# Antibody substitutions at a mixed polar and hydrophobic site on a DUF4248 protein

The site on this bacterial DUF4248 domain-containing protein posed a problem of mixed chemistry. Its helices offered aromatic and aliphatic side chains, while the neighbouring loops placed acidic and basic residues beside small hydrophobic ones and exposed backbone. An antibody Fv had to cover the nonpolar surface while compensating the polar groups that it removed from water.

Target sequence: MEDEPVFRIRTYRKKELAHLYCPDITERCAIRTLTHWIKLNKELYAALLHTGYTPRARTFVPKQVSIIVRYLDEP

Starting Fv, heavy and light variable domains: VH: QVQLVQSGAEVKKPGASVKVSCKASGYSFEAGSMHWVRQAPGQGLEWIGYIRTLIGIPYYNQKFKNRVTMTRDTSTSTAYMELSRLRSEDTAVYYCARTEYREEIMQNIIDIWGQGTTLTVSS VL: DIQMTQSPSSLSASVGDRVTITCKASQSLLADGNNWLNWYQQKPGKAPKLLIYAASYLESGVPSRFSGSGSGTDFTLTISPVQAEDFATYYCQQNYSKPYTFGAGTKLELK

Computed backbone of the complex, before any changes:
Amino acid sequence: MEDEPVFRIRTYRKKELAHLYCPDITERCAIRTLTHWIKLNKELYAALLHTGYTPRARTFVPKQVSIIVRYLDEP
Amino acid sequence: QVQLVQSGAEVKKPGASVKVSCKASGYSFEAGSMHWVRQAPGQGLEWIGYIRTLIGIPYYNQKFKNRVTMTRDTSTSTAYMELSRLRSEDTAVYYCARTEYREEIMQNIIDIWGQGTTLTVSS
Amino acid sequence: DIQMTQSPSSLSASVGDRVTITCKASQSLLADGNNWLNWYQQKPGKAPKLLIYAASYLESGVPSRFSGSGSGTDFTLTISPVQAEDFATYYCQQNYSKPYTFGAGTKLELK
């Protein structure tokens, strides 16, 4: 029974990844929180913007997920 | 150049609390996590949890969840671990350890450890 | 929780020997093409030092006489040839799932 889902680097919908980081709040609040965290660190935000990320993006591709994990660690 | 310097040895009585500090230098403190691991005398290593240093949000091993608090101060690049309601079996060396992201494997790896802080809990 | 079983618990060797230490995980540590298994060395009174990450990657500054192999549940740390400074305790550690866990350690002693 000690099976928690193993986090994997793959494509995620933004709402999906936000839920993984913030499982105990609403989807809307989780998205807002993750978006806020991404902007807290200028290096993180710049790295994501370089890949074509915008705050309105609905999907993170694997490279974007790996950048997020570098700074925020795994959910 | 990466260095983690921990606070000094502590002697406490059962029921008390202890707060250990871990000052980081030589790297970007706000990337990755700071882990805490302890080692009882003559025993192996036991993972306590970690704090994501950018956002200040910890994850605790369930064994310690009700007794441990991890915080950090980004202005001083210092992480803290507080353990409350101490028992004699909490006697151990407490280590902080940082992660570095390894791109080739897409993992954060614990690579640098502090020197350890000895906690003795006795009546 | 993932249990990590190391063997042997201790062994004696002479300088120049080839030594192998094994680590078995209670479930597979393979994900995304990589094994989530690391090896640490600890000398008395000192903090652990990273030797091998992701089962087989040698950490920068670690001598090439250390190597790691294995995949899934069964992993091996090899030291060949053993040098005087290698007498220490060795731990495997999984970072596959929380809580992260360590093996009980293997103490390598001078014969």

Every structure and outcome here was computed, and no affinity was measured. Numbering runs sequentially along each chain and follows no antibody scheme. Antibody residues are marked heavy or light. Each variant was made from, and compared with, the baseline, meaning the best design up to that point.

## Heavy Y101G

Heavy Y101G, in CDR-H3, was predicted to bind worse, so the starting design remained the baseline. The tyrosine had rested against R70 on a target helix, and glycine kept only a trace of that contact. Heavy M106 gained packing with target S66, while heavy N108 lost its packing with target D73. Arginine has a long aliphatic stem, and leaving it uncovered probably contributed, as may the extra flexibility of glycine.

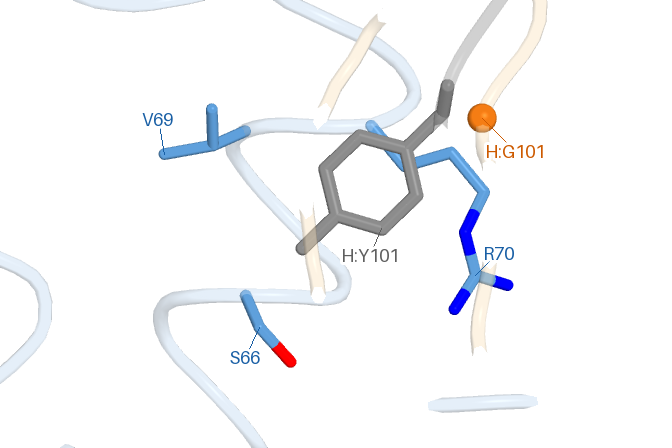
Heavy Y101G beside target S66, V69 and R70, with the old side chain in gray, the new residue in orange and the target residues in blue. Only one of the repeated predictions is pictured each time, with dashes for its possible hydrogen bonds; some don't hold up in repeat predictions, and the text doesn't count them.

## Heavy A31Y

With heavy A31Y in CDR-H1, predicted binding was worse, and alanine stayed. Alanine had lain against target Y71. Tyrosine preserved that packing and added hydrogen bonds to target E43 and Y71, but heavy R52 lost its bond to the backbone of target L72. The large ring may have bought its local contacts at the expense of the fit nearby.

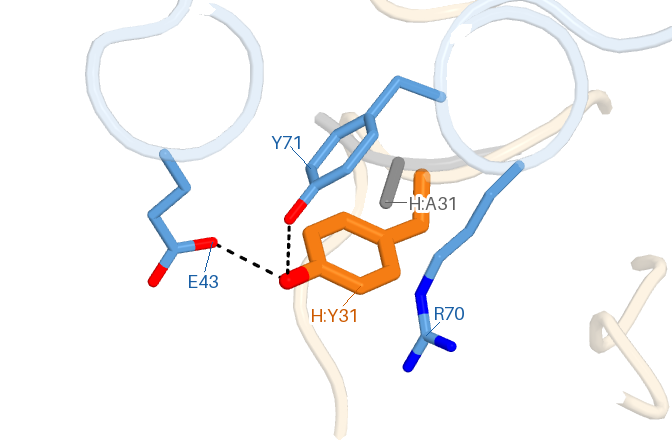
Heavy A31Y with target E43, R70 and Y71.

## Heavy S33R

The CDR-H1 substitution heavy S33R was predicted to bind far worse and was dropped. Serine had sat against target D73 and hydrogen-bonded to it. Arginine might seem a natural partner for aspartate, but the variant could not be placed reliably on the target, so its contacts were unknown. Most likely a space suited to serine could not hold so long a side chain.

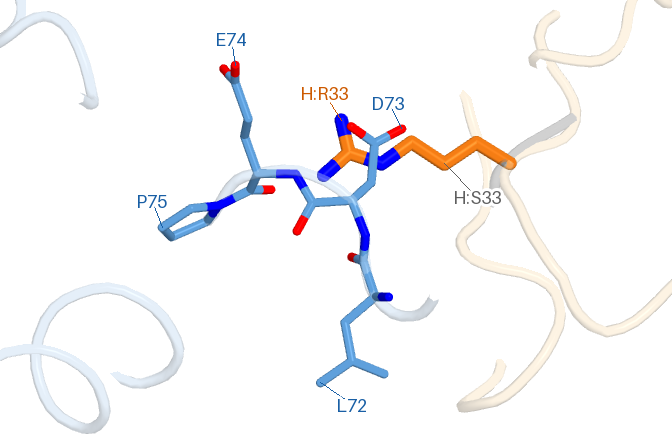
Heavy S33R laid onto the earlier design's pose, with target L72, D73, E74 and P75.

## Heavy Y101L

Heavy Y101L left predicted binding about the same, and the baseline kept tyrosine. Leucine covered target R70, as the ring had, and also reached target S66, as did heavy M106. Taken with the glycine variant, this suggested that the position needed nonpolar bulk against the helix, with no particular need for an aromatic ring or a hydroxyl.

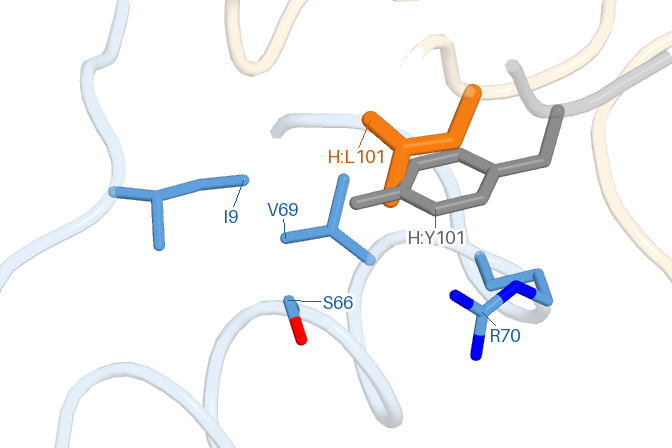
Heavy Y101L near target I9, S66, V69 and R70.

## Heavy R52N

In CDR-H2, heavy R52N was predicted to bind about as well as the baseline and was not carried forward. Arginine had leaned on target L72 and hydrogen-bonded to the backbone of L72 and E74. Asparagine kept the L72 contacts and bonded to target D73 and the Y71 backbone.

Heavy N108 also gained a bond to the target R70 backbone. However, heavy A31 came away from target Y71, and heavy G32 lost its backbone bonds to target R70 and Y71. The gains and losses apparently cancelled.

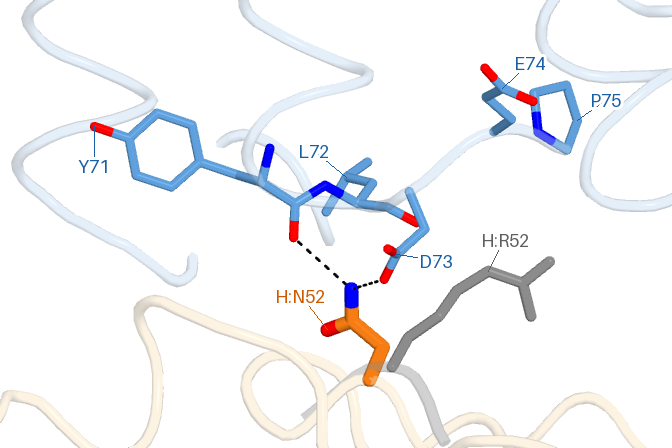
Heavy R52N alongside the target stretch from Y71 to P75.

## Heavy L54V

Shortening a CDR-H2 side chain with heavy L54V gave a variant predicted to bind worse, so leucine was retained. Leucine had spanned target L40, N41 and L72, whereas valine no longer reached L40. Heavy A31 lost its packing with target Y71, and heavy G32 its backbone bonds to target R70 and Y71. New contacts from heavy R52 to target D73, and from light A31 and Y96 to target R8, did not compensate. Leucine's reach probably helped seat the heavy chain against the helices.

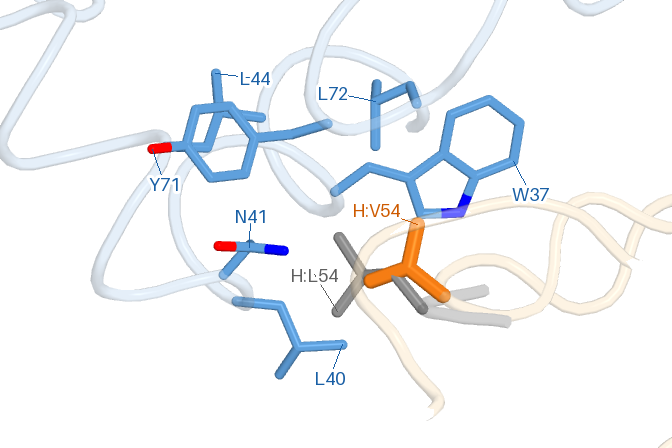
Heavy L54V among target W37, L40, N41, L44, Y71 and L72.

## Light Y96V

Light Y96V, in CDR-L3, was predicted to bind better and became the baseline. Both side chains touched target V6, so the visible differences lay elsewhere. Heavy Q107 gained a hydrogen bond to target E74, heavy R52 settled against target D73, and heavy M106 met target S66. Bonds from heavy G32 and R52 to the target backbone at R70 and L72, respectively, were lost. The compact valine may have served target V6 while letting neighbouring loops settle more favorably.

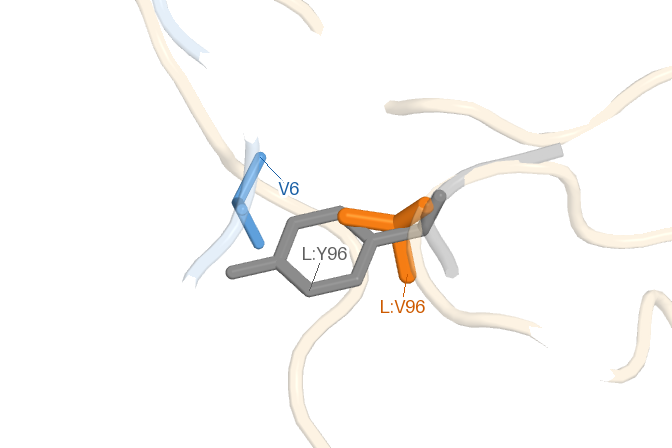
Light Y96V next to target V6.

## Heavy Q107R

The variant adding heavy Q107R in CDR-H3 was predicted to bind better, and the substitution joined light Y96V in the baseline. Glutamine had touched and hydrogen-bonded to target E74. Arginine formed a salt bridge with that carboxylate and also bonded to the backbone of target F7. Its charge and length plausibly explained the gain, since one side chain now linked loops from opposite ends of the target sequence.

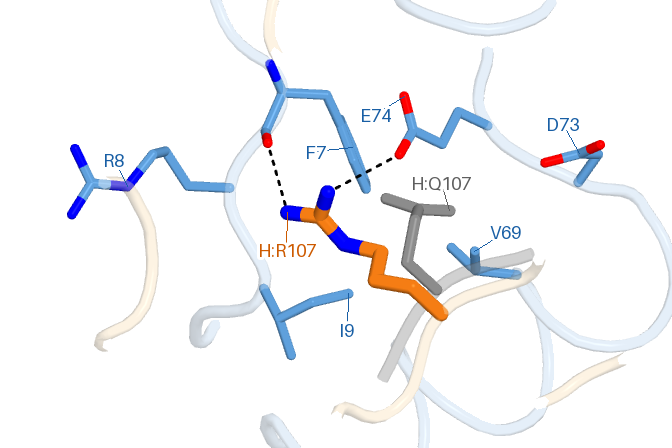
Heavy Q107R with target F7, R8, I9, V69, D73 and E74.

## Heavy A31I

Heavy A31I made no appreciable difference to predicted binding and was set aside. Isoleucine lay against target Y71 just as alanine had, while heavy R52 traded its packing with target D73 for a bond to the target P75 backbone. The position seemed to tolerate moderate aliphatic bulk without profiting from it, although tyrosine had been unfavorable.

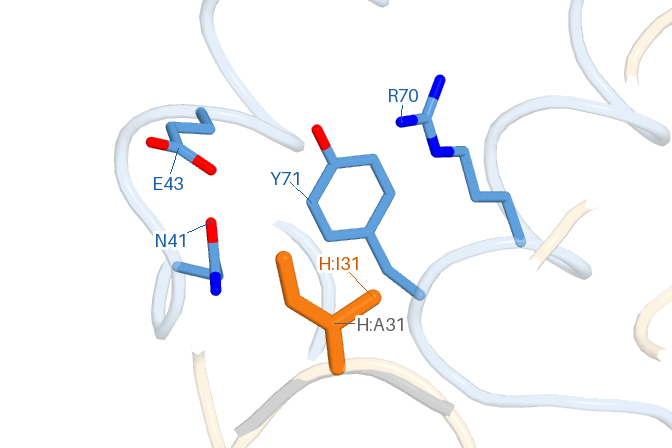
Heavy A31I near target N41, E43, R70 and Y71.

## Heavy R107I

Predicted binding was worse for heavy R107I, and arginine stayed. Isoleucine only grazed target E74, giving up both the salt bridge and the bond to the target F7 backbone. A short, branched hydrocarbon could replace neither, which supported the reading that this position relied on a polar tip with enough reach.

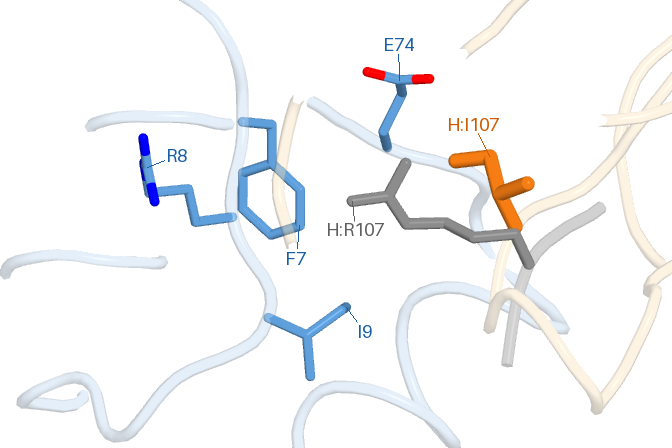
Heavy R107I beside target F7, R8, I9 and E74.

## Light D32N

Light D32N, in CDR-L1, was predicted to bind far better and was carried into the baseline. Aspartate had formed a salt bridge with target R8, touched R8 and I9, and bonded to the I9 backbone. Asparagine still lay against target R8 and hydrogen-bonded to it, but its backbone partners were now target V6 and F7.

Across the interface, heavy S28 and E30 gained bonds to target E43 and N41, respectively, and heavy G32 recovered its backbone bond to target R70. Heavy Y59 lost its contacts with target E4, and heavy M106 left target S66.

Giving up a salt bridge can be favorable because a carboxylate is costly to strip of water. Here it may also have been repelled by the target's acidic N-terminal segment. The amide could additionally donate hydrogen bonds, though this variant alone could not separate those effects.

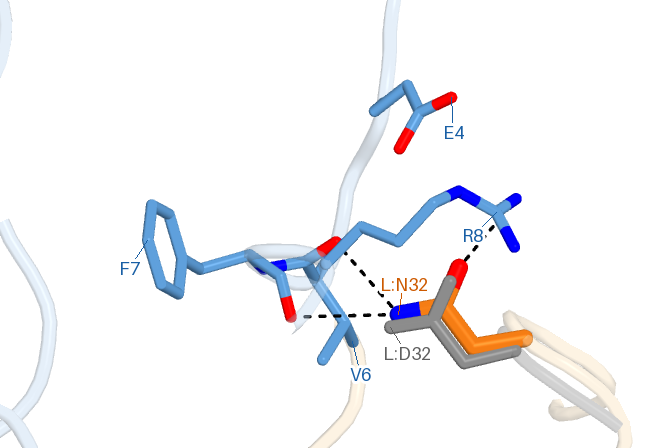
Light D32N with target E4, V6, F7 and R8, the old binder laid onto the new pose.

## Light N32L

The light N32L variant was predicted to bind about equally well, and the baseline kept asparagine. Leucine gave up the amide's hydrogen bonds and instead nestled against target V6 and R8. Nonpolar contact could apparently stand in for those bonds, which pointed to removal of the negative charge as the main benefit of replacing aspartate.

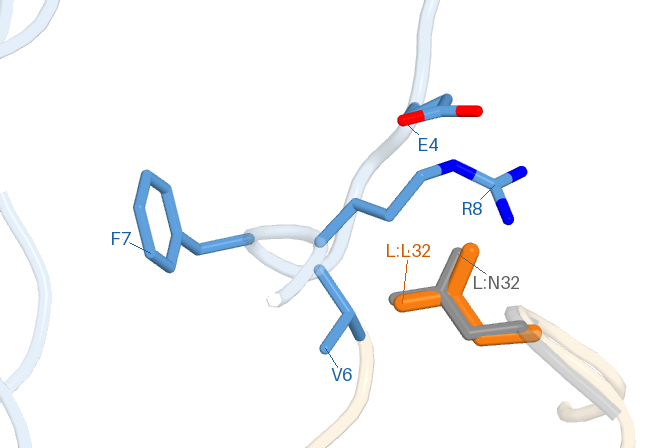
Light N32L beside target E4, V6, F7 and R8.

## Heavy R107M

Heavy R107M was predicted to bind far worse and was discarded. In this baseline, arginine lay against target V6 and E74 and held its salt bridge to E74. Methionine touched target V69 and E74 but offered no countercharge.

Light Y100 picked up a bond to target E74, while light D1 came close to the like-charged target D3. Heavy S28 and G32 lost their bonds to target E43 and R70, and heavy E30 now bonded to target N41 through its backbone instead. Length without charge seemed insufficient, although the different baselines prevented a direct ranking of methionine against isoleucine.

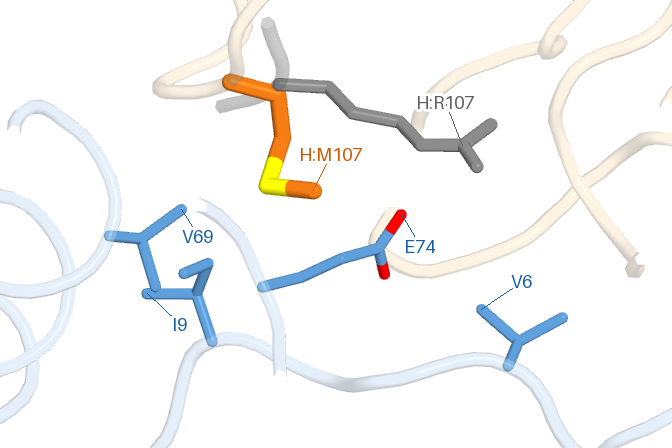
Heavy R107M among target V6, I9, V69 and E74.

## Heavy N108S

Predicted binding was essentially unchanged by heavy N108S in CDR-H3, and the baseline stood. Asparagine had bonded to the target V69 backbone and had both touched and bonded to target D73. Serine scarcely reached D73, and the bond from heavy S28 to target E43 also disappeared. The contacts did not explain why these losses cost so little; perhaps the bonds had only just repaid the cost of displacing water.

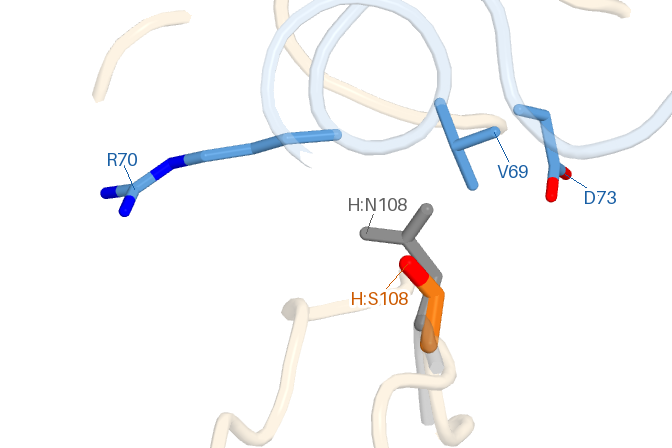
Heavy N108S with target V69, R70 and D73.

## Light N32I

Light N32I came out about level in predicted binding and was not adopted. Like leucine, isoleucine replaced asparagine's hydrogen bonds with packing against target V6 and R8. Neutral residues of quite different shape and polarity had now fared alike, strengthening the inference that aspartate's charge had been the liability.

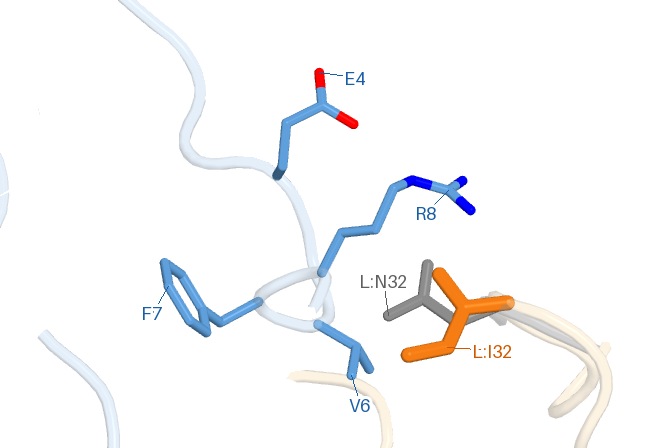
Light N32I near target E4, V6, F7 and R8.

## Heavy N108Q

Lengthening the amide with heavy N108Q produced a variant predicted to bind worse, so asparagine remained. Glutamine kept the bond to the target V69 backbone and added another at R70, but it touched target D73 without bonding to it. Heavy S28, E30 and G32 lost their respective bonds to target E43, N41 and R70. Since the smaller serine had been tolerated, the extra methylene probably crowded the site and disturbed CDR-H1.

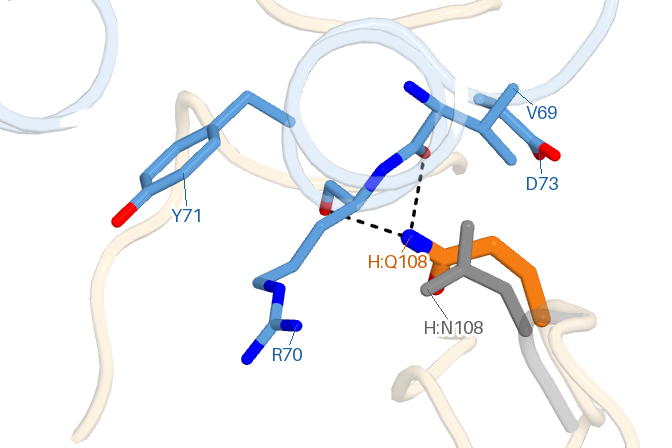
Heavy N108Q alongside target V69, R70, Y71 and D73.

## Heavy Q107R with light D32N/Y96V

The best design overall combined heavy Q107R with light D32N/Y96V. It was predicted to bind far better than the starting Fv, and its interface was modelled with confidence.

Final sequence: VH: QVQLVQSGAEVKKPGASVKVSCKASGYSFEAGSMHWVRQAPGQGLEWIGYIRTLIGIPYYNQKFKNRVTMTRDTSTSTAYMELSRLRSEDTAVYYCARTEYREEIMRNIIDIWGQGTTLTVSS VL: DIQMTQSPSSLSASVGDRVTITCKASQSLLANGNNWLNWYQQKPGKAPKLLIYAASYLESGVPSRFSGSGSGTDFTLTISPVQAEDFATYYCQQNVSKPYTFGAGTKLELK

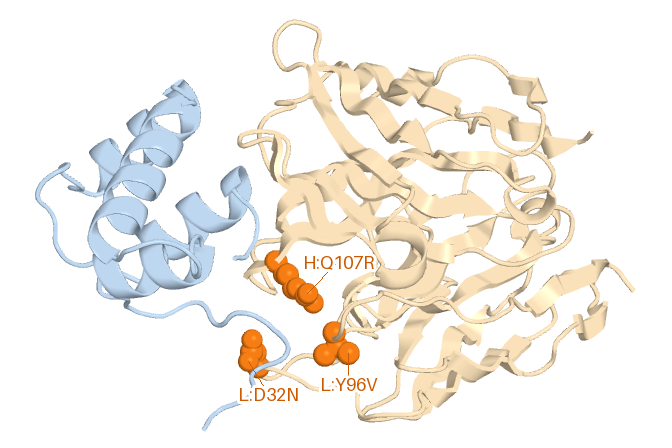
The whole final complex, with the target in pale blue, the binder in pale orange and the side chains that differ from the start as orange spheres.

## What the predictions favored

Along the target's helices, the predictions favored nonpolar side chains with enough reach. Leucine at heavy 54 met target L40 where valine fell short, and either tyrosine or leucine at heavy 101 covered target R70 where glycine could not. Heavy I55 and I57 lay against target W37, and heavy G32 paired with the target backbone at R70 and Y71, though these antibody positions were never varied.

The target's acidic C-terminal loop called for different partners at adjacent residues. Target E74 was best served by arginine at heavy 107, with hydrophobic replacements disfavored. Beside target D73, size seemed to matter more than charge: serine suited heavy 33 far better than arginine, and asparagine or serine suited heavy 108 better than glutamine. Heavy 52 accepted arginine or asparagine.

At the target's N-terminal loop, the models preferred a compact valine at light 96, against target P5 and V6, and a neutral residue at light 32, whether asparagine, leucine or isoleucine. They argued against aspartate at light 32 despite its salt bridge, and against tyrosine at heavy 31 despite its added hydrogen bonds. An attractive local contact was therefore no guarantee of better predicted binding unless the side chain also suited its surroundings in size and charge.